The target was a bacterial DUF3343 domain-containing protein: MSALPPTHTLFLVPSANHAVQGEQALLRARIECRLLPVPRQVSSQCGVCLRVDWAERHRAGEVLGVAGTVVEGTHDIRMDGQQ

The starting binder was an antibody Fv: VH: EVQLVQSGPELKKPGASVKVSCKASGYTFTRYGINWVRQAPGQGLEWMGWINARTGEPTYADDFKGRFVFSLDTSVSTAYLQISSLKAEDTAVYYCERVSKYSNWGQGTLVTVSS VL: DIQVTQSPSSLSASVGDRVTITCITSTDIKDILNWYQQKPGKVPKLLISGATRLQPGVPSRFSGSGSGTDFTLTISSLQPEDVATYYCLQDLYLPITFGQGTKVEIK

Predicted starting complex, target first:
Amino acid sequence: MSALPPTHTLFLVPSANHAVQGEQALLRARIECRLLPVPRQVSSQCGVCLRVDWAERHRAGEVLGVAGTVVEGTHDIRMDGQQ
Amino acid sequence: EVQLVQSGPELKKPGASVKVSCKASGYTFTRYGINWVRQAPGQGLEWMGWINARTGEPTYADDFKGRFVFSLDTSVSTAYLQISSLKAEDTAVYYCERVSKYSNWGQGTLVTVSS
Amino acid sequence: DIQVTQSPSSLSASVGDRVTITCITSTDIKDILNWYQQKPGKVPKLLISGATRLQPGVPSRFSGSGSGTDFTLTISSLQPEDVATYYCLQDLYLPITFGQGTKVEIK
């Protein structure tokens, strides 16, 4: 039995301003996303990230790239039962 | 079921103002943007701009910077389009649309501007 | 501004015909293109997002293809209820731009 796939992808960004601009670009492209603090299981440091459904991760990356949103890292995670 | 219900038709004289409402239901209002789209009689669709329902920050297409103002009242899940100094060429149907992968449109609001 | 050009501007076809509408953009928009249907006297309805992703409840006779600058909406077997004007929309770059529309009629 293989491990369950990720449910979401987090895009780590340098600032809240980057997160807001990236969020606008994703929403315009009809990609559901959440702007939230970086979860502790990803980093103990403070920060913000953009969360998308894992299935949308590649499209989201393309949109963020065109929008000029600096992405410092990506993390695939499993968040069963969370919104 | 997601619904966007717009205010009724308006008949206005040049120089007046109008405020079109778009009441949303069936979803978390602050999670999606709202597009505003204009369709003049017999014409195609024209994007006017959009508003981020989480932040309230509007973005306008160039032709709609000035007399057109998008706003929100999140307590009643409603988006607004206000048009000031109405001109005859503002005669059109104005639509709101929820911007998501499963978009939904309001029924449209006819604004007629004539003397 | 990115130009979005649809062709043809109108077409007339018989029930059961294959109908093809094209949308060409002035710059690479990846696959961030939507197709809308507006039936006479009705509000627009999203048919396809992301160039190829069919919306729930949309009949399987509708399909979308393309990426970059060239996009196609296809109706494999035209039905009477498909009489409408079809619009493509790019929403990767601001300002968001609609094509001018393609009016589809039954002969």

The site was largely helical, with one stretch running from V20 through E23, Q24, L27 and R28, and another presenting R59, E62, V63 and V66. Beside them lay loop residues R30 and E32 and a strand carrying R34. Antibody residues are marked VH or VL and numbered sequentially along each chain; unmarked residues belong to the target. All structures and effects on binding were computed with a model, and none was measured.

The first design, VH E97A, lowered predicted affinity sharply. The glutamate in CDR-H3 had formed a salt bridge with R30, which alanine cannot do. No reliable pose emerged for the mutant, suggesting that this charge pair helped to place the starting antibody.

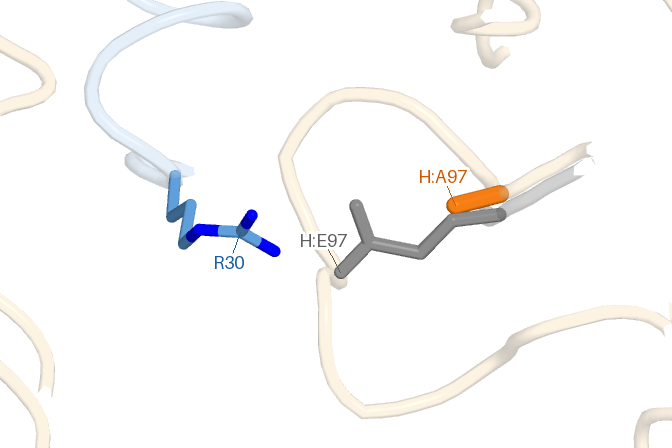
VH E97A near R30, laid onto the earlier pose, with the old side chain gray, the new one orange and target residues blue. Only one of the repeated predictions is pictured each time, with dashes for its possible hydrogen bonds; the text follows the consensus of the predictions, so the two can differ.

With VL I96E in CDR-L3, predicted affinity rose. The isoleucine had only grazed R28, whereas the glutamate formed a salt bridge with it, probably giving the arginine a more suitable partner. Elsewhere, VH R31 gained a hydrogen bond to the C33 backbone and VH R54 packed against V20. This became the best design so far.

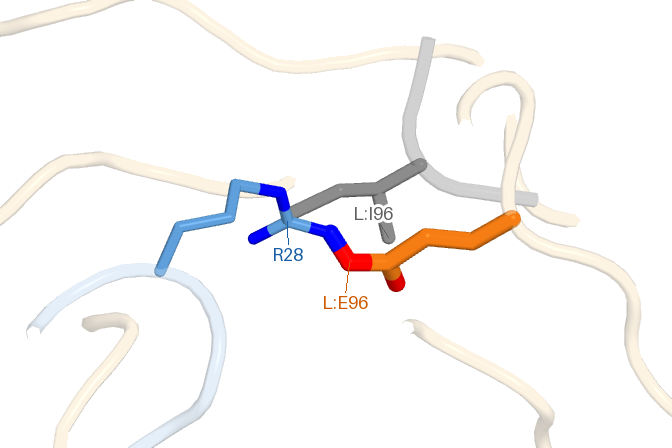
VL I96E beside R28.

VL K30R made no appreciable difference to the calculation and was not kept. The lysine in CDR-L1 already lay against E62, and arginine preserved that contact while adding a salt bridge. An ion pair may gain little where water competes for both charges.

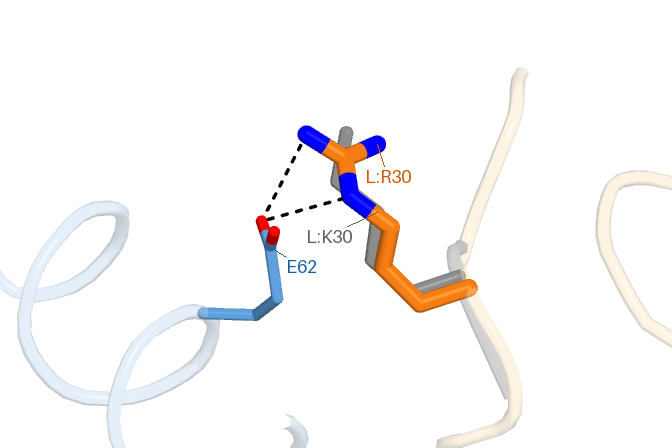
VL K30R beside E62.

The pair VH N52Q and VL L92D was disfavored by the calculation. In CDR-H2, the asparagine had just reached Q24, and the longer glutamine only brushed E23, Q24 and L27. In CDR-L3, the leucine had packed against V63 and V66, but aspartate made no lasting contact. A charge is a poor match for two valines, although the cost could not be assigned to either mutation alone.

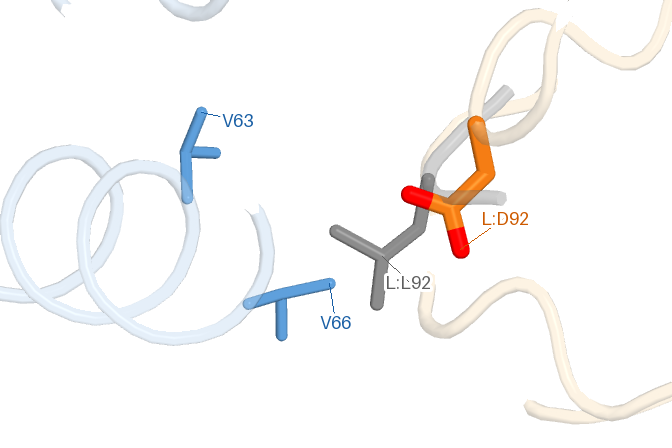
VL L92D with V63 and V66.

Predicted affinity fell with VH E97R, and the antibody adopted a different pose. The salt bridge to R30 gave way to two positive charges close together. Taken with the alanine result, this suggested that an acid suited the position.

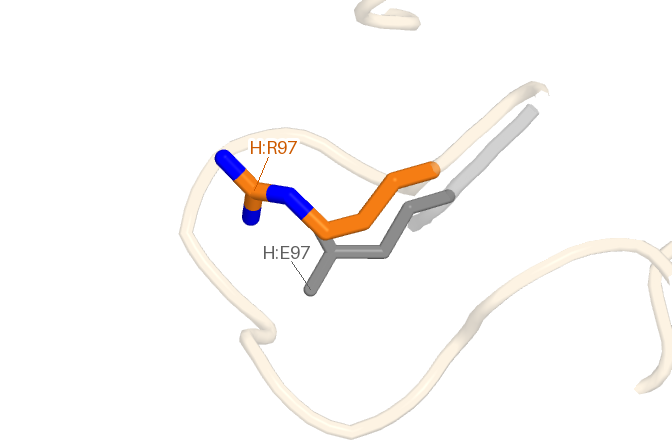
VH E97R, with the old binder laid onto the new pose and no target residue close enough to draw.

VH W50Y left predicted affinity about where it was. Tyrosine packed against R28 as tryptophan had, so either aromatic ring seemed adequate at this CDR-H2 position. VH R31 lost its links to E23 and the C33 backbone, and VH R54 left V20, without evident cost. The tryptophan stayed.

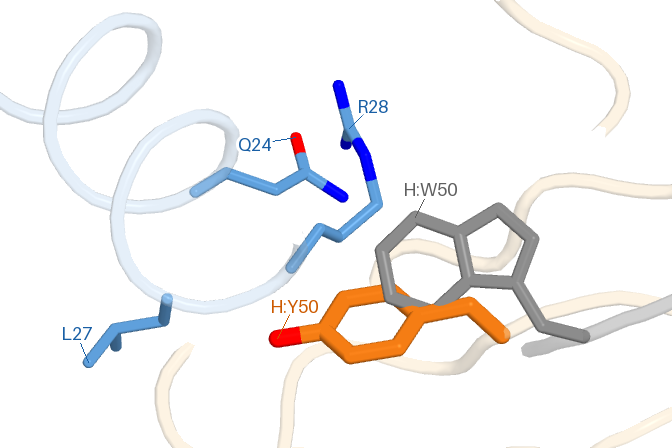
VH W50Y with Q24, L27 and R28.

Combining VL D31W with VL T52W was also neutral in the calculation. The aspartate had rested against R59, and its replacement spread across H58, R59 and E62, while VL position 52 made no persistent contact with either side chain. Covering more surface brought no net gain, and neither mutation was retained.

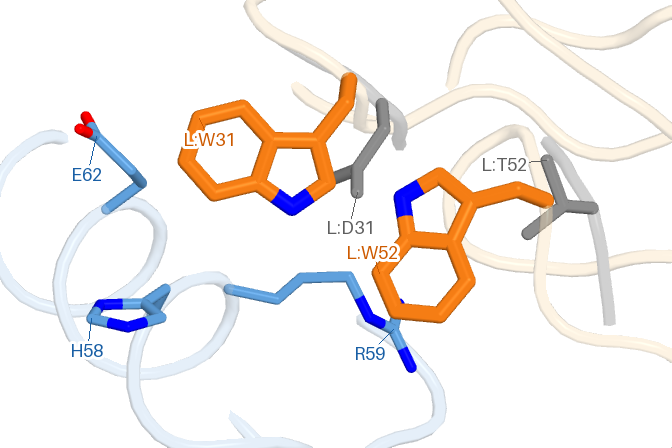
VL D31W and VL T52W with H58, R59 and E62.

Next came VH N52L with VH R54I, for which predicted affinity hardly moved. Leucine packed against Q24, where asparagine had made only a glancing contact, but isoleucine lost the arginine's contact with V20. The two effects may have cancelled, or both may have been small.

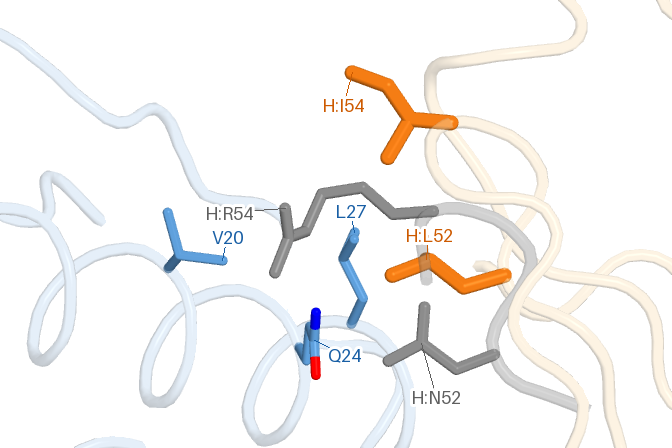
VH N52L and VH R54I with V20, Q24 and L27.

VL L92Y was strongly disfavored by the calculation. Leucine had contacted both V63 and V66, whereas tyrosine kept only V66, and the salt bridge from VH R31 to E23 also disappeared. The long, rigid ring may have fitted poorly here, though the lost contacts alone hardly explained so large a drop.

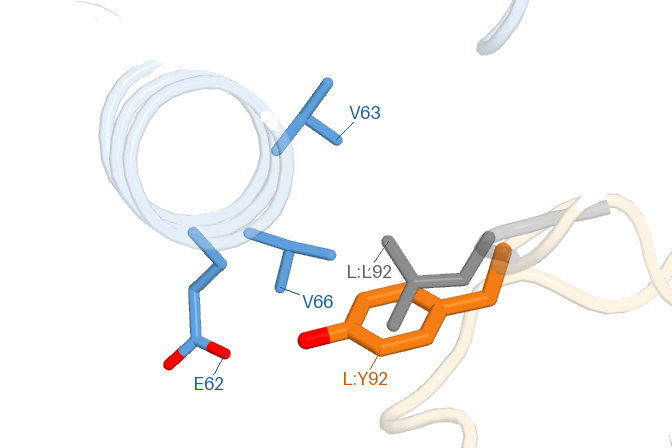
VL L92Y with E62, V63 and V66.

VL G50D together with VL L92T produced no clear change in predicted affinity. In CDR-L2, glycine had scarcely reached R59, and aspartate now packed against it and formed a salt bridge. Threonine gave up the leucine's contacts with both valines, while VH N35 gained a hydrogen bond to R28 and VH W50 met L27. Losing the leucine was therefore tolerable in this combination, perhaps because the gains offset it. The pair was set aside.

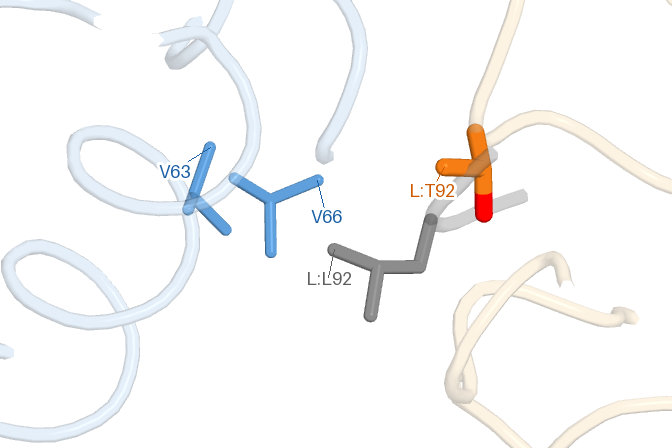
VL L92T with V63 and V66.

For VH Y32K with VH R54N, predicted affinity dropped. The tyrosine in CDR-H1 had both packed against E32 and hydrogen-bonded to it, and lysine offered only a salt bridge. Asparagine lost the arginine's contact with V20, and the bridge from VL D91 to R30 broke as well. The new ion pair apparently did not make up for these losses, though the mutations were not tested separately.

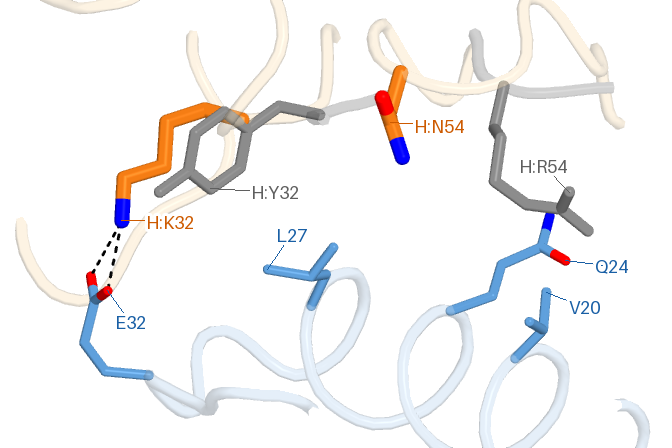
VH Y32K and VH R54N with V20, Q24, L27 and E32.

VH R31I and VL D91W together caused a steep fall in predicted affinity. The arginine had bridged to E23 and E32, packed against L27 and hydrogen-bonded to the C33 backbone, while the aspartate had paired with R30. Neither hydrophobic replacement could supply those charges, and the model found no convincing pose. Either mutation, or both, could have been responsible.

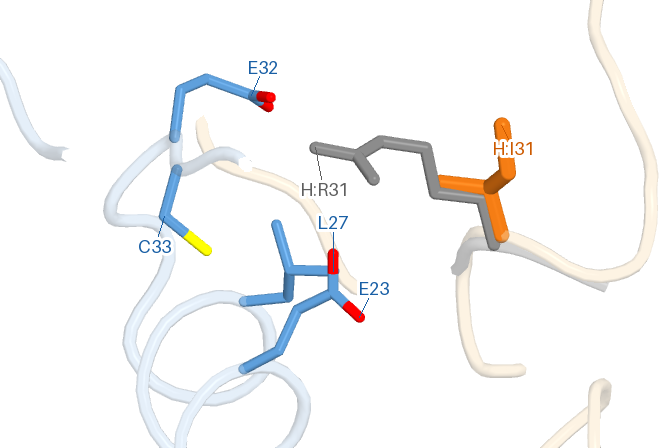
VH R31I laid onto the earlier pose, with E23, L27, E32 and C33.

The calculation disfavored VL R53Y combined with VL L94R. The original arginine had formed a salt bridge with E56, despite lying near the positive R59, and tyrosine made no stable contact. At VL position 94, the new arginine still packed against R28 but brought a like charge up to it. Both the lost bridge and the repulsion were plausible costs.

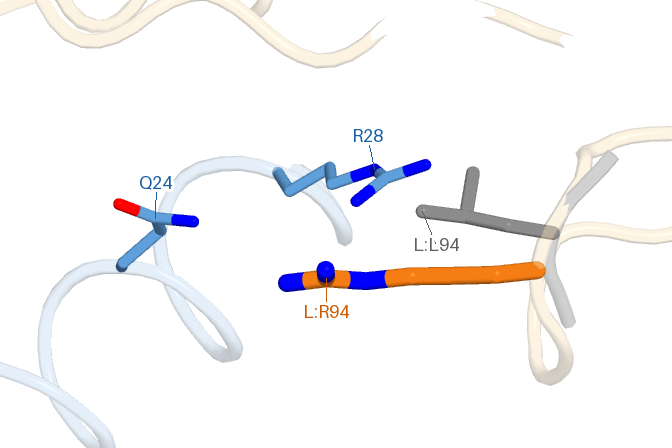
VL L94R with Q24 and R28.

VL G50P with VL L94V was favored by the calculation. Proline packed against R59, which glycine had only skimmed, and valine kept the leucine's contact with R28. VL L92 gained a backbone hydrogen bond to R28 and VH W50 reached L27, while VH R31 let go of E23 and C33, and VH R54 of V20. Proline may have stiffened its loop, or the smaller valine allowed a closer approach, but their contributions were not separated. Both joined VL I96E in the best design so far.

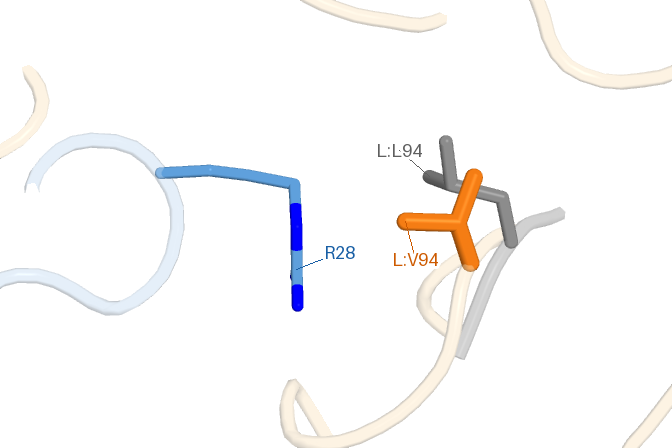
VL L94V beside R28.

On that background, VL D31R left predicted affinity essentially unchanged. The aspartate was by then only grazing R59, and arginine made no sustained contact with the target. Reversing the charge probably mattered little because the side chain could avoid R59. The aspartate remained.

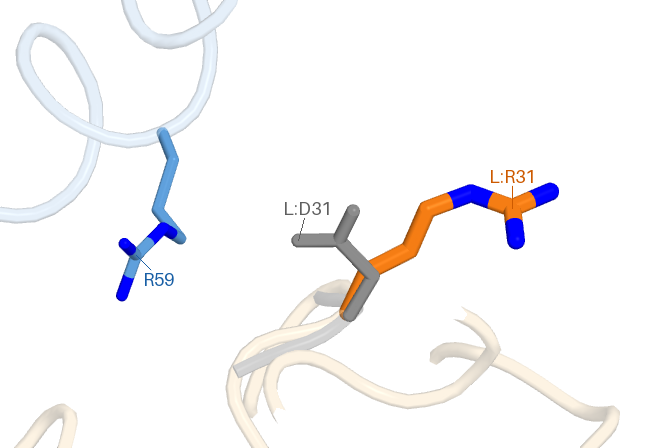
VL D31R near R59.

Predicted affinity rose with VL I32F. Isoleucine had been packing against R59 alone, whereas the phenylalanine ring spanned R59, E62 and V63, and the neighboring VL D31 regained a salt bridge to R59. Meanwhile, R30 lost its bonds to VH E97, the VH S100 backbone and VL Y36. The broader packing on the helix seems to have outweighed those losses, and this became the best design so far.

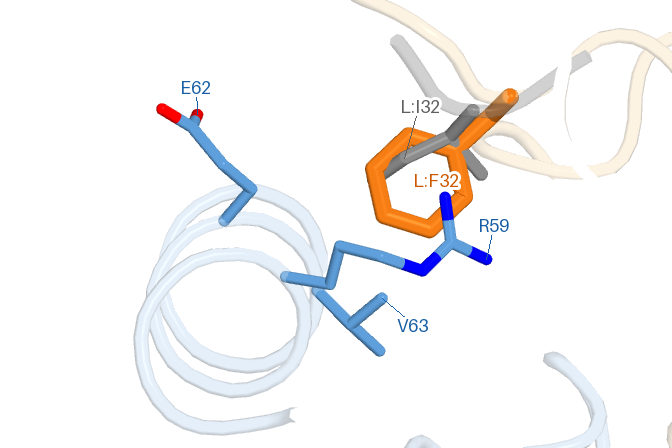
VL I32F with R59, E62 and V63.

Changing the same position again, VL F32E lowered predicted affinity. Glutamate formed a salt bridge with R59 and still touched V63, but no longer packed against R59 or E62, and VL K30 and VL D31 lost their contacts with that helix. The three bonds to R30 returned without rescuing the design. This position appeared to benefit more from a broad nonpolar surface than from a complementary charge.

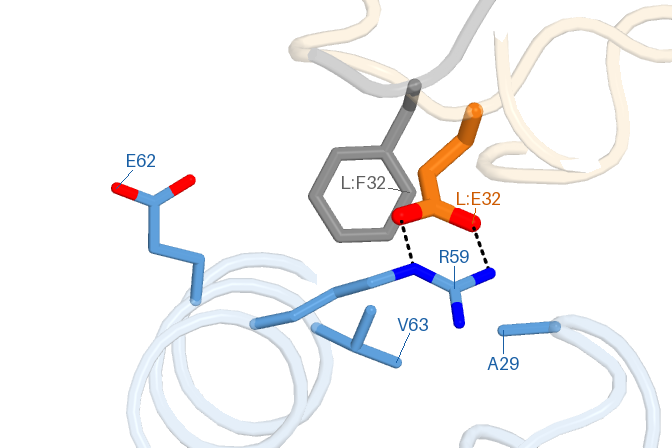
VL F32E with A29, R59, E62 and V63.

VL Y93W was neither favored nor disfavored by the calculation. Both rings packed against V66, and the larger one found no additional partner, so the tyrosine was kept.

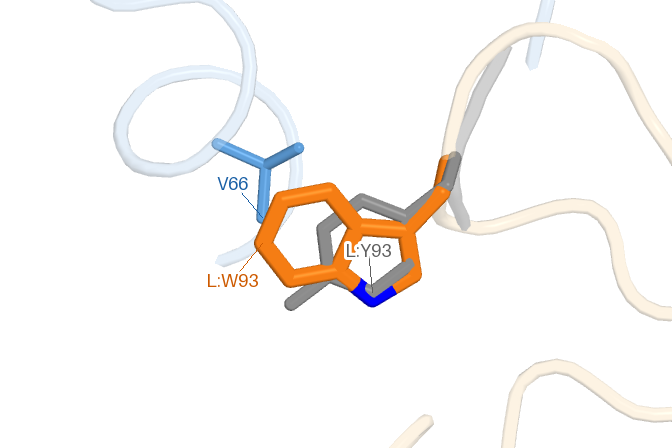
VL Y93W beside V66.

The best design overall carried VL I32F, G50P, L94V and I96E, with VH unchanged. It had a confidently modelled interface and much higher predicted affinity than the start.

Its sequence was: VH: EVQLVQSGPELKKPGASVKVSCKASGYTFTRYGINWVRQAPGQGLEWMGWINARTGEPTYADDFKGRFVFSLDTSVSTAYLQISSLKAEDTAVYYCERVSKYSNWGQGTLVTVSS VL: DIQVTQSPSSLSASVGDRVTITCITSTDIKDFLNWYQQKPGKVPKLLISPATRLQPGVPSRFSGSGSGTDFTLTISSLQPEDVATYYCLQDLYVPETFGQGTKVEIK

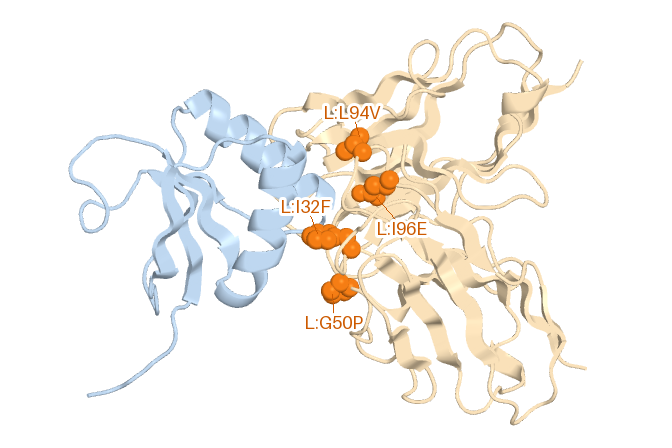
The whole final complex, with the target pale blue, the binder pale orange and the side chains that differ from the start as orange spheres.

Overall, the predictions favored acids facing R28 and R30. In the final model, VL E96 bridged to both arginines and VL D91 to R30. An acid was also preferred at VH position 97 in the early designs, although its bridge was absent at the end. Around R28, the favored design packed an aromatic ring at VH position 50 and a compact valine at VL position 94, while VH Y32 held E32.

On the helix from R59 to V66, the predictions favored well-fitted nonpolar side chains: phenylalanine at VL position 32, leucine at 92 and, in combination with VL V94, proline at 50. They argued against tyrosine at VL position 92, glutamate at VL position 32 and a positive charge crowding R30 or, less certainly, R28. Extra charge pairing or bulk at VL positions 30, 31 and 93 brought no predicted benefit.